Q: What is the starting design, and how does it sit on its target?

A: The target is a sporulation protein from Radiobacillus: MINKVLNMMKVGSAKVDLKLASRELKHGEHLTGVFELKGGWVSTKLKRLECDLVRECPGKKPEFIEPVKTLLTSKTINLGEQQEIAFSYLIPANLEPSSEDVKYCLRTKVVFMDDVKCVDSDEIVVKK

The binder is a nanobody, numbered sequentially along its chain: EVQLVESGGGLVQAGGSLRLSCVASGISISSDLLAWYRQPPGNERDWVATIWDEITTYADSVKGRFTVSRDNAKNTLYLQMNSLEPEDTATYYCWDEDERIWGQGTLVTVSS

Predicted complex (target, then binder):
């Protein structure tokens, strides 16, 4: 019953999912992957895709570090269609390594022309 | 027009509870990074709590007492404040990081 309600609420909405080649990276390595976009039950136009690197520390406000990917477009995503957007991002040499007190995630946001938004969040580990 | 409107503030005795609401209009907040801030009298605006998707974070001073939540169907951000202390007296503001807009604020006064 709960799954049926969730499916009804999610059916017909666009989705974004980020598939990463690896979630553990060292400084100077490239974080690579693809953004998978799946259209809803009506065609819509993609307005922008933003993926940002965010640092989270307990007790502190989440901190924006820098953009990983920014795409401005007017591409149409048709009913049931899936599209992929590849990316490669160089991990900055000066990032504090991940620890119990320092976590990193990629915050992905896709905005469509009708002001529909979808998001995805993916934790990564930065090793020394 | 894009607006955030806070409500639910008022006078409450120490140890009491309040729930603040922040209703958004003109935008959908369902996917935004949302936050509560508070400005004690004569002081700067301080971060209180953030919600992104289902992830919540809290300032140390409110952790365990305050809970931020969101109702996407009502396009509303909430702050449940329990075990209130006089130091929680402030004007509380909601903030949408993605749209970079503030609400007008709602005053919370906690008396001993």
């Amino acid at each position: 019953m709960i799954n049926k309600v969730l499916n009804m609420m999610k059916v017909g909405s666009a989705k974004v999912d980020l598939k990463l080649a690896s979630r553990e990276l060292k400084h100077g390595e490239h974080l690579t992957g693809v953004f998978e976009l799946k259209g809803g039950w009506v065609s819509t136009k993609l307005k922008r895709l933003e993926c940002d690197l965010v640092r989270e520390c307990p007790g502190k406000k989440p901190e924006f570090i820098e953009p990983v990917k920014t795409l401005l477009t007017s591409k149409t995503i048709n009913l049931g269609e899936q599209q992929e957007i590849a990316f490669s991002y160089l991990i900055p040499a000066n990032l504090e390594p991940s620890s119990e007190d320092v976590k990193y995630c990629l915050r992905t946001k896709v905005v469509f022309m009708d002001d529909v938004k979808c998001v995805d969040s993916d934790e990564i580990v930065v090793k020394k | 027009e894009v607006q955030l409107v806070e409500s639910g503030g008022g006078l409450v005795q120490a140890g009491g509870s309040l729930r603040l609401s922040c209703v958004a209009s003109g935008i959908s907040i369902s996917s935004d990074l949302l936050a509560w801030y508070r400005q004690p009298p004569g002081n700067e605006r301080d971060w209180v709590a953030t919600i992104w998707d289902e992830i919540t974070t809290y300032a140390d001073s409110v952790k365990g007492r305050f809970t931020v939540s969101r109702d996407n169907a009502k396009n509303t951000l909430y702050l449940q404040m329990n075990s209130l202390e006089p130091e929680d007296t402030a004007t509380y503001y909601c903030w949408d990081e993605d749209e970079r807009i503030w609400g007008q604020g709602t005053l919370v006064t906690v008396s001993s």

All structures and binding outcomes here are computed, not measured. The binder's D32 and E99 form salt bridges with target K117, and D98 with target K109. Its W52 lies against target R107 and V119, while W47 rests on the target's G59–P62 loop. Each candidate is compared with the reference, the best design so far.

Q: Binder I27, in CDR1, makes no lasting target contact. Would I27->V outcompete the starting design?

A: Plausibly not; they look evenly matched. Valine also stays clear of the target, so trimming a carbon probably matters little. The reference stands.

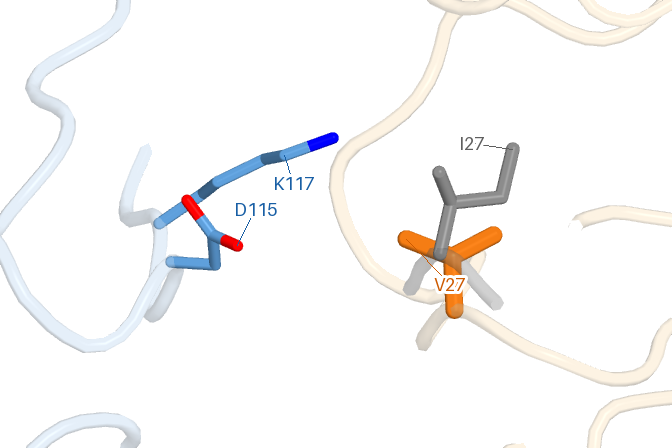
I27->V near target D115 and K117, with the old side chain gray, the new one orange and target residues blue. Here and below, any dashes link polar atoms that lie close in one sampled model; only those that persist from model to model count as bonds in the text.

Q: D98, in CDR3, lies against target K109 in a salt bridge. How does D98->Y compare?

A: Predicted binding is far worse, with no reliable placement on the target. Tyrosine is bulky and neutral, so losing the charge pair is a likely cause.

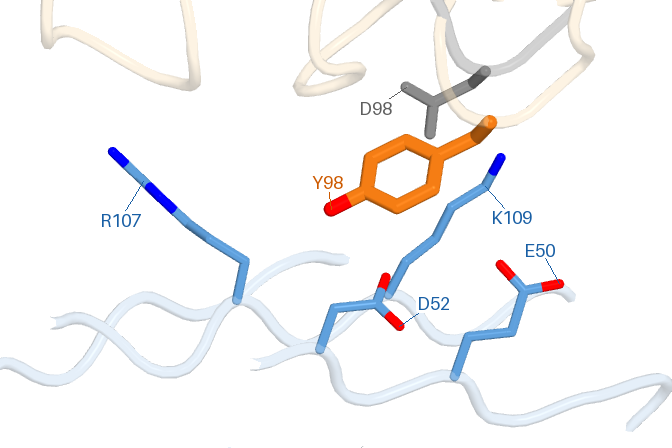
D98->Y with target E50, D52, R107 and K109.

Q: I55, in CDR2, grazes target E56 and S121. Does I55->W improve affinity?

A: No, predicted affinity is steady, and isoleucine stays. Tryptophan settles against target E56 and C105, but binder Y37 loses its hydrogen bond to target K61, and binder W52 leaves target V119. Gains and losses may cancel.

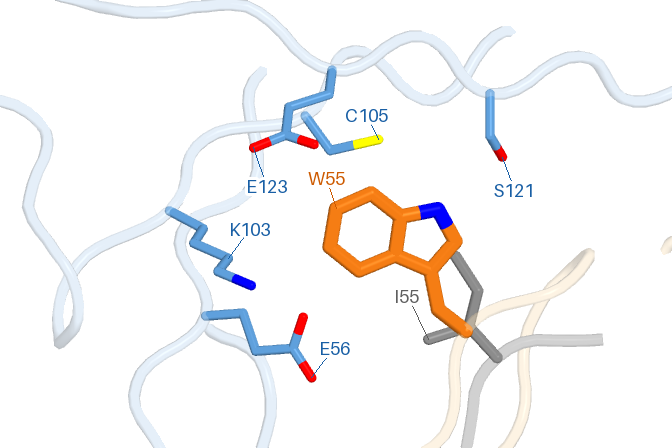
I55->W with target E56, C105 and S121.

Q: T57, in CDR2, rests on target P62. Up, down or flat: binding after T57->S?

A: Up, in the prediction, and this becomes the reference. Serine keeps the proline contact, while hydrogen bonds appear from binder S31 to target R107 and binder D53 to target S121. Dropping a methyl may let the binder settle differently, though those bonds also appeared with I55->W without a gain.

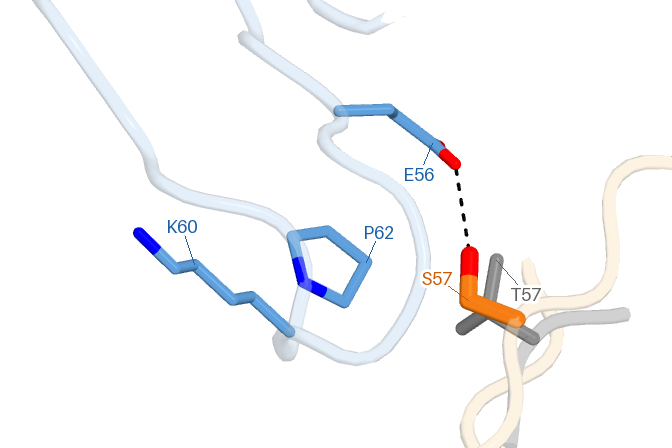
T57->S with target E56, K60 and P62.

Q: Y58, in CDR2, brushes target G59 and K60, and D98 now pairs with both target R107 and K109. Would Y58->D with D98->K beat the reference?

A: No, it would plausibly lose by a wide margin, and no dependable pose emerges. Lysine would face two positive target residues, suggesting repulsion, but the substitutions cannot be judged separately.

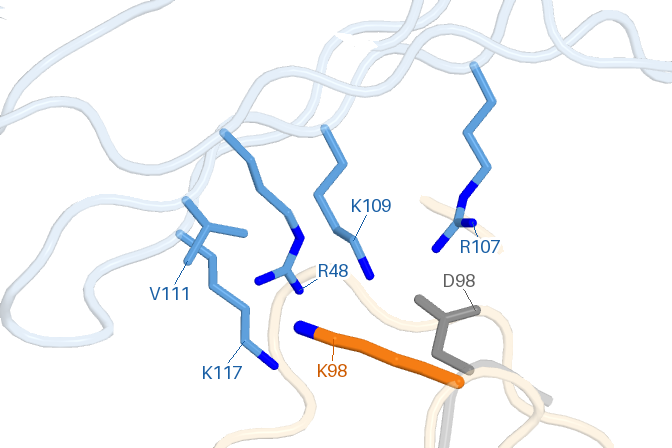
D98->K, laid onto the earlier design's pose, with target R107, K109 and K117.

Q: S57 touches target P62, while E97, in CDR3, has no persistent contact. How does S57->D with E97->Q compare?

A: It is predicted to bind far worse, and its position on the target is uncertain. This candidate alone cannot show which substitution is responsible.

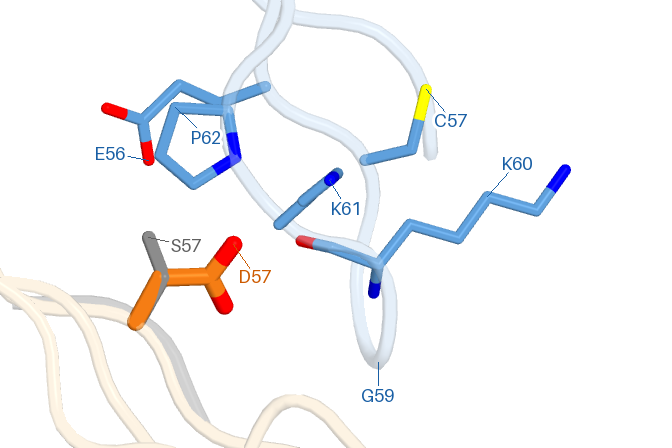
S57->D, laid onto the earlier design's pose, with target E56, K60 and P62.

Q: D98 still bridges target R107 and K109. Does D98->H improve affinity?

A: No, predicted affinity drops sharply, with no trustworthy pose. Histidine is mostly neutral and presumably cannot replace a carboxylate between two positive side chains.

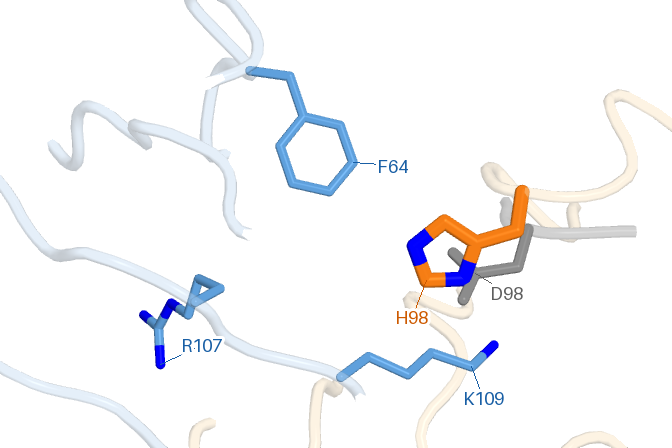
D98->H with target F64, R107 and K109.

Q: S31, in CDR1, touches target K117 and V119 and makes a backbone hydrogen bond with target R107. Y58 skims target G59 and K60. Up, down or flat after S31->A with Y58->L?

A: Up, as modelled, and both carry forward. A31 keeps only target K117, and L58 just reaches target G59. Binder W52 gains target D120 and binder D60 gains target G59, but other contacts go, including the bridge from binder D98 to target R107. The contacts do not clearly explain the gain, and neither substitution can claim it alone.

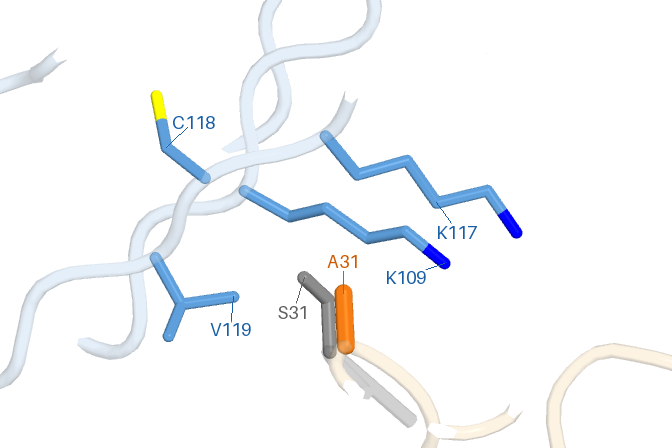
S31->A with target K109, K117 and V119.

Q: S28, in CDR1, grazes target K117, and T50, in CDR2, lightly meets target K61 and P62. Would S28->R with T50->L outcompete the reference?

A: No, it would plausibly lose heavily, with no convincing pose. Arginine near a target lysine might be repelled, or leucine might crowd the target loop.

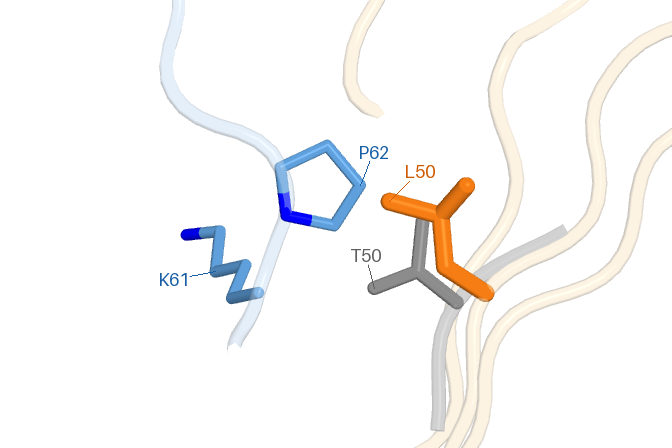
T50->L with target K61 and P62.

Q: W52, in CDR2, spreads across target R107, T108, V119, D120 and S121, while L58 brushes target G59. How does W52->F with L58->Y compare?

A: Modelled binding is worse. Phenylalanine retains only target R107 and V119, and the restored tyrosine skims target G59 and K60. The smaller ring at 52 probably covers too little surface, although the reversal at 58 may contribute.

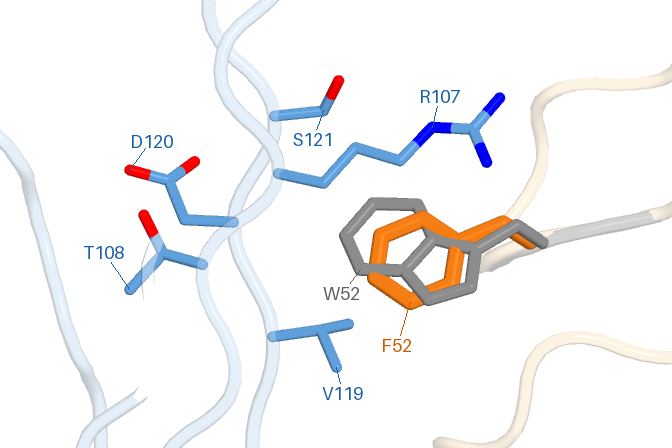
W52->F with target R107, T108, V119, D120 and S121.

Q: S28 has only its light touch on target K117. Does S28->T improve affinity?

A: No, computed affinity holds steady, so serine stays. Threonine makes the same glancing contact, and its extra methyl apparently adds nothing.

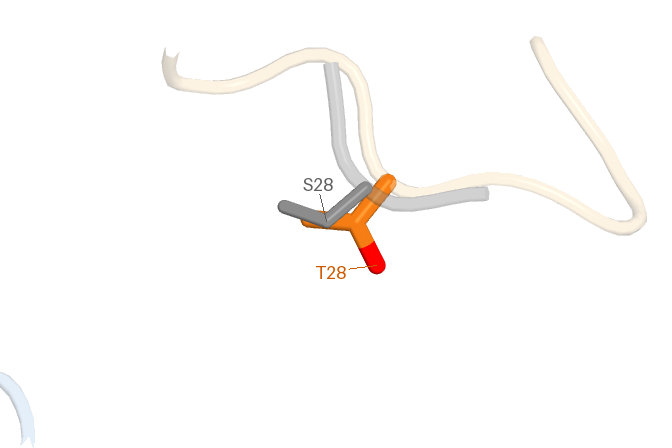
S28->T, with no target residue close enough to be drawn.

Q: D98 now pairs with target K109 alone. Up, down or flat after D98->Q?

A: Far down, by prediction, and no credible pose results. Glutamine can hydrogen-bond but has no charge, which suggests polarity alone is insufficient here.

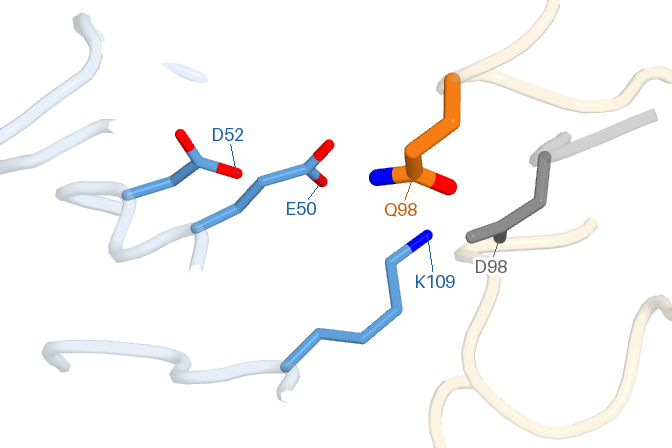
D98->Q with target E50, D52 and K109.

Q: S57 rests on target P62. Would S57->D by itself beat the reference?

A: No, it would plausibly lose by a lot. Aspartate keeps the proline contact but sits close to target E56, where like charges probably repel. That could also account for the earlier result with E97->Q.

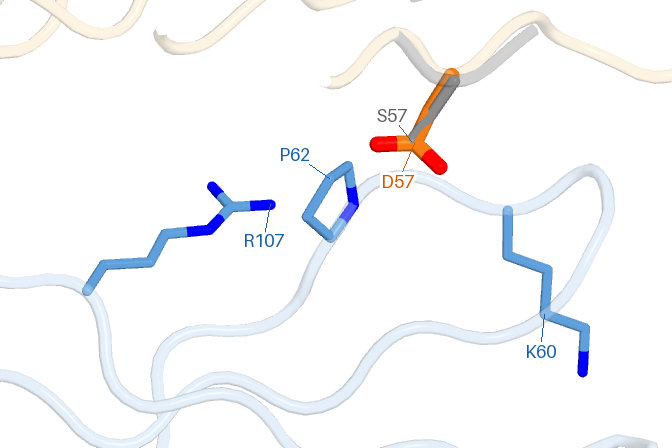
S57->D with target K60, P62 and R107.

Q: W52 covers target R107, T108 and V119 through S121, and binder D53 leans on target V119. How does W52->L with D53->E compare?

A: It is expected to bind far worse, and cannot be placed with confidence. Losing the broad ring would fit the phenylalanine result, but the longer acid at 53 could share the blame.

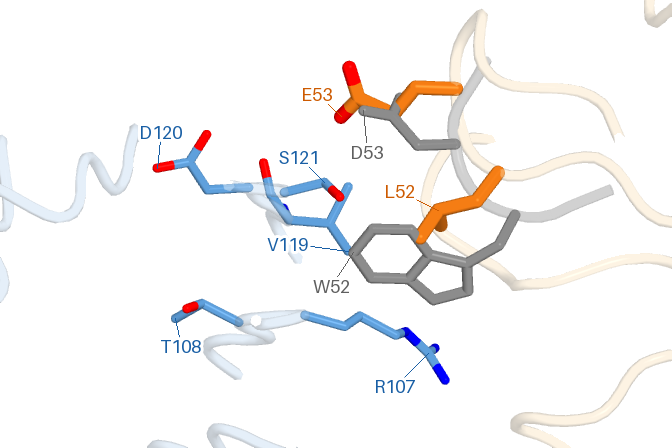
W52->L and D53->E with target R107, V119, D120 and S121.

Q: L33, in CDR1, only just reaches target R107. Does L33->D improve affinity?

A: Yes, predicted affinity improves, making this the reference. Aspartate forms a salt bridge with target R107, likely turning a marginal hydrophobic contact into a useful charge pair.

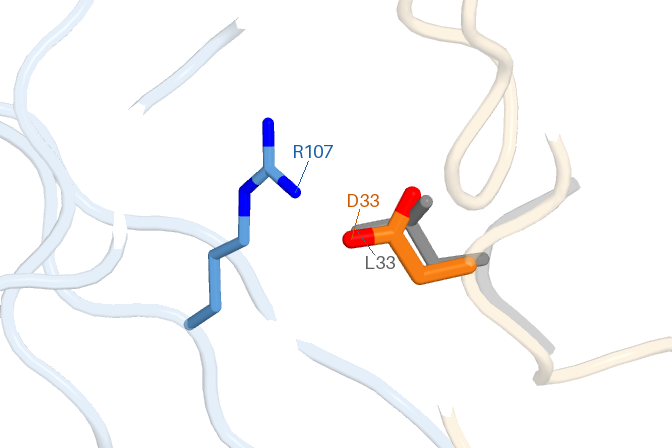
L33->D with target R107.

Q: I55 brushes target E56 and S121, and D98 bridges to target K109. Up, down or flat after I55->Y with D98->R?

A: Far down, in the model. Tyrosine lies against target S121. Arginine finds a salt bridge with target E50 but sits near the positive target K109, and a new bridge from binder E97 to target K61 does not rescue the candidate. The charge reversal is the likelier cause, given the other results at 98.

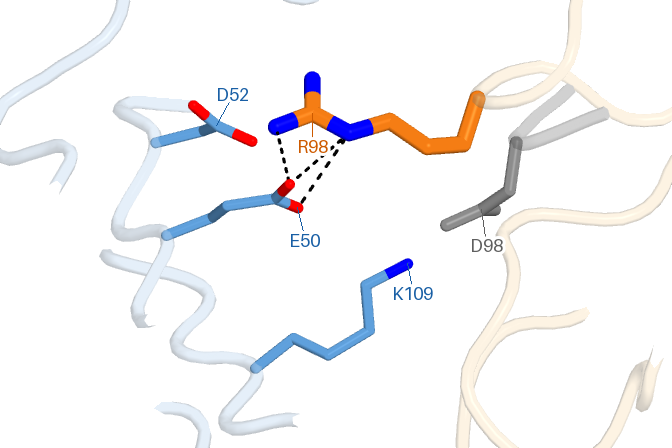
D98->R with target E50, D52 and K109.

Q: Which design is best overall?

A: The one carrying S31->A, L33->D, T57->S and Y58->L. It is predicted to bind far better than the start, with moderate confidence in the modelled interface.

Its sequence is: EVQLVESGGGLVQAGGSLRLSCVASGISISADDLAWYRQPPGNERDWVATIWDEITSLADSVKGRFTVSRDNAKNTLYLQMNSLEPEDTATYYCWDEDERIWGQGTLVTVSS

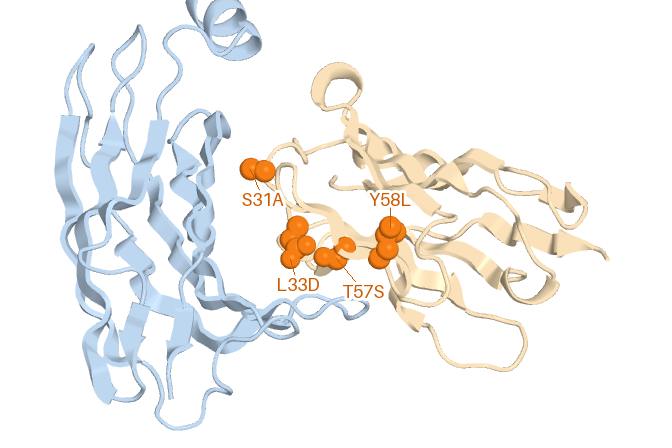
The whole final complex, with the target pale blue, the binder pale orange and side chains that differ from the start as orange spheres.

Q: What does this target want from a binder?

A: The predictions favor acids facing the positive residues on its strands: binder D33 with target R107, D98 with target K109, and D32 with target K109 and K117. They also favor a broad aromatic at binder 52, where tryptophan covers target R107 and V119 through S121, though both alternatives came with a second substitution.

At the target's loop, binder W47 covers G59 through K61, and small, neutral T50 and S57 meet P62. Binder A31 and L58 are favored as a pair, while the single substitutions at 27, 28 and 55 make little predicted difference.

The predictions argue against neutral or positive residues at binder 98, against a smaller side chain at 52, and against an acid at 57, beside target E56. Negative charge appears to help where it meets a positive partner and to hurt where the target already has an acid.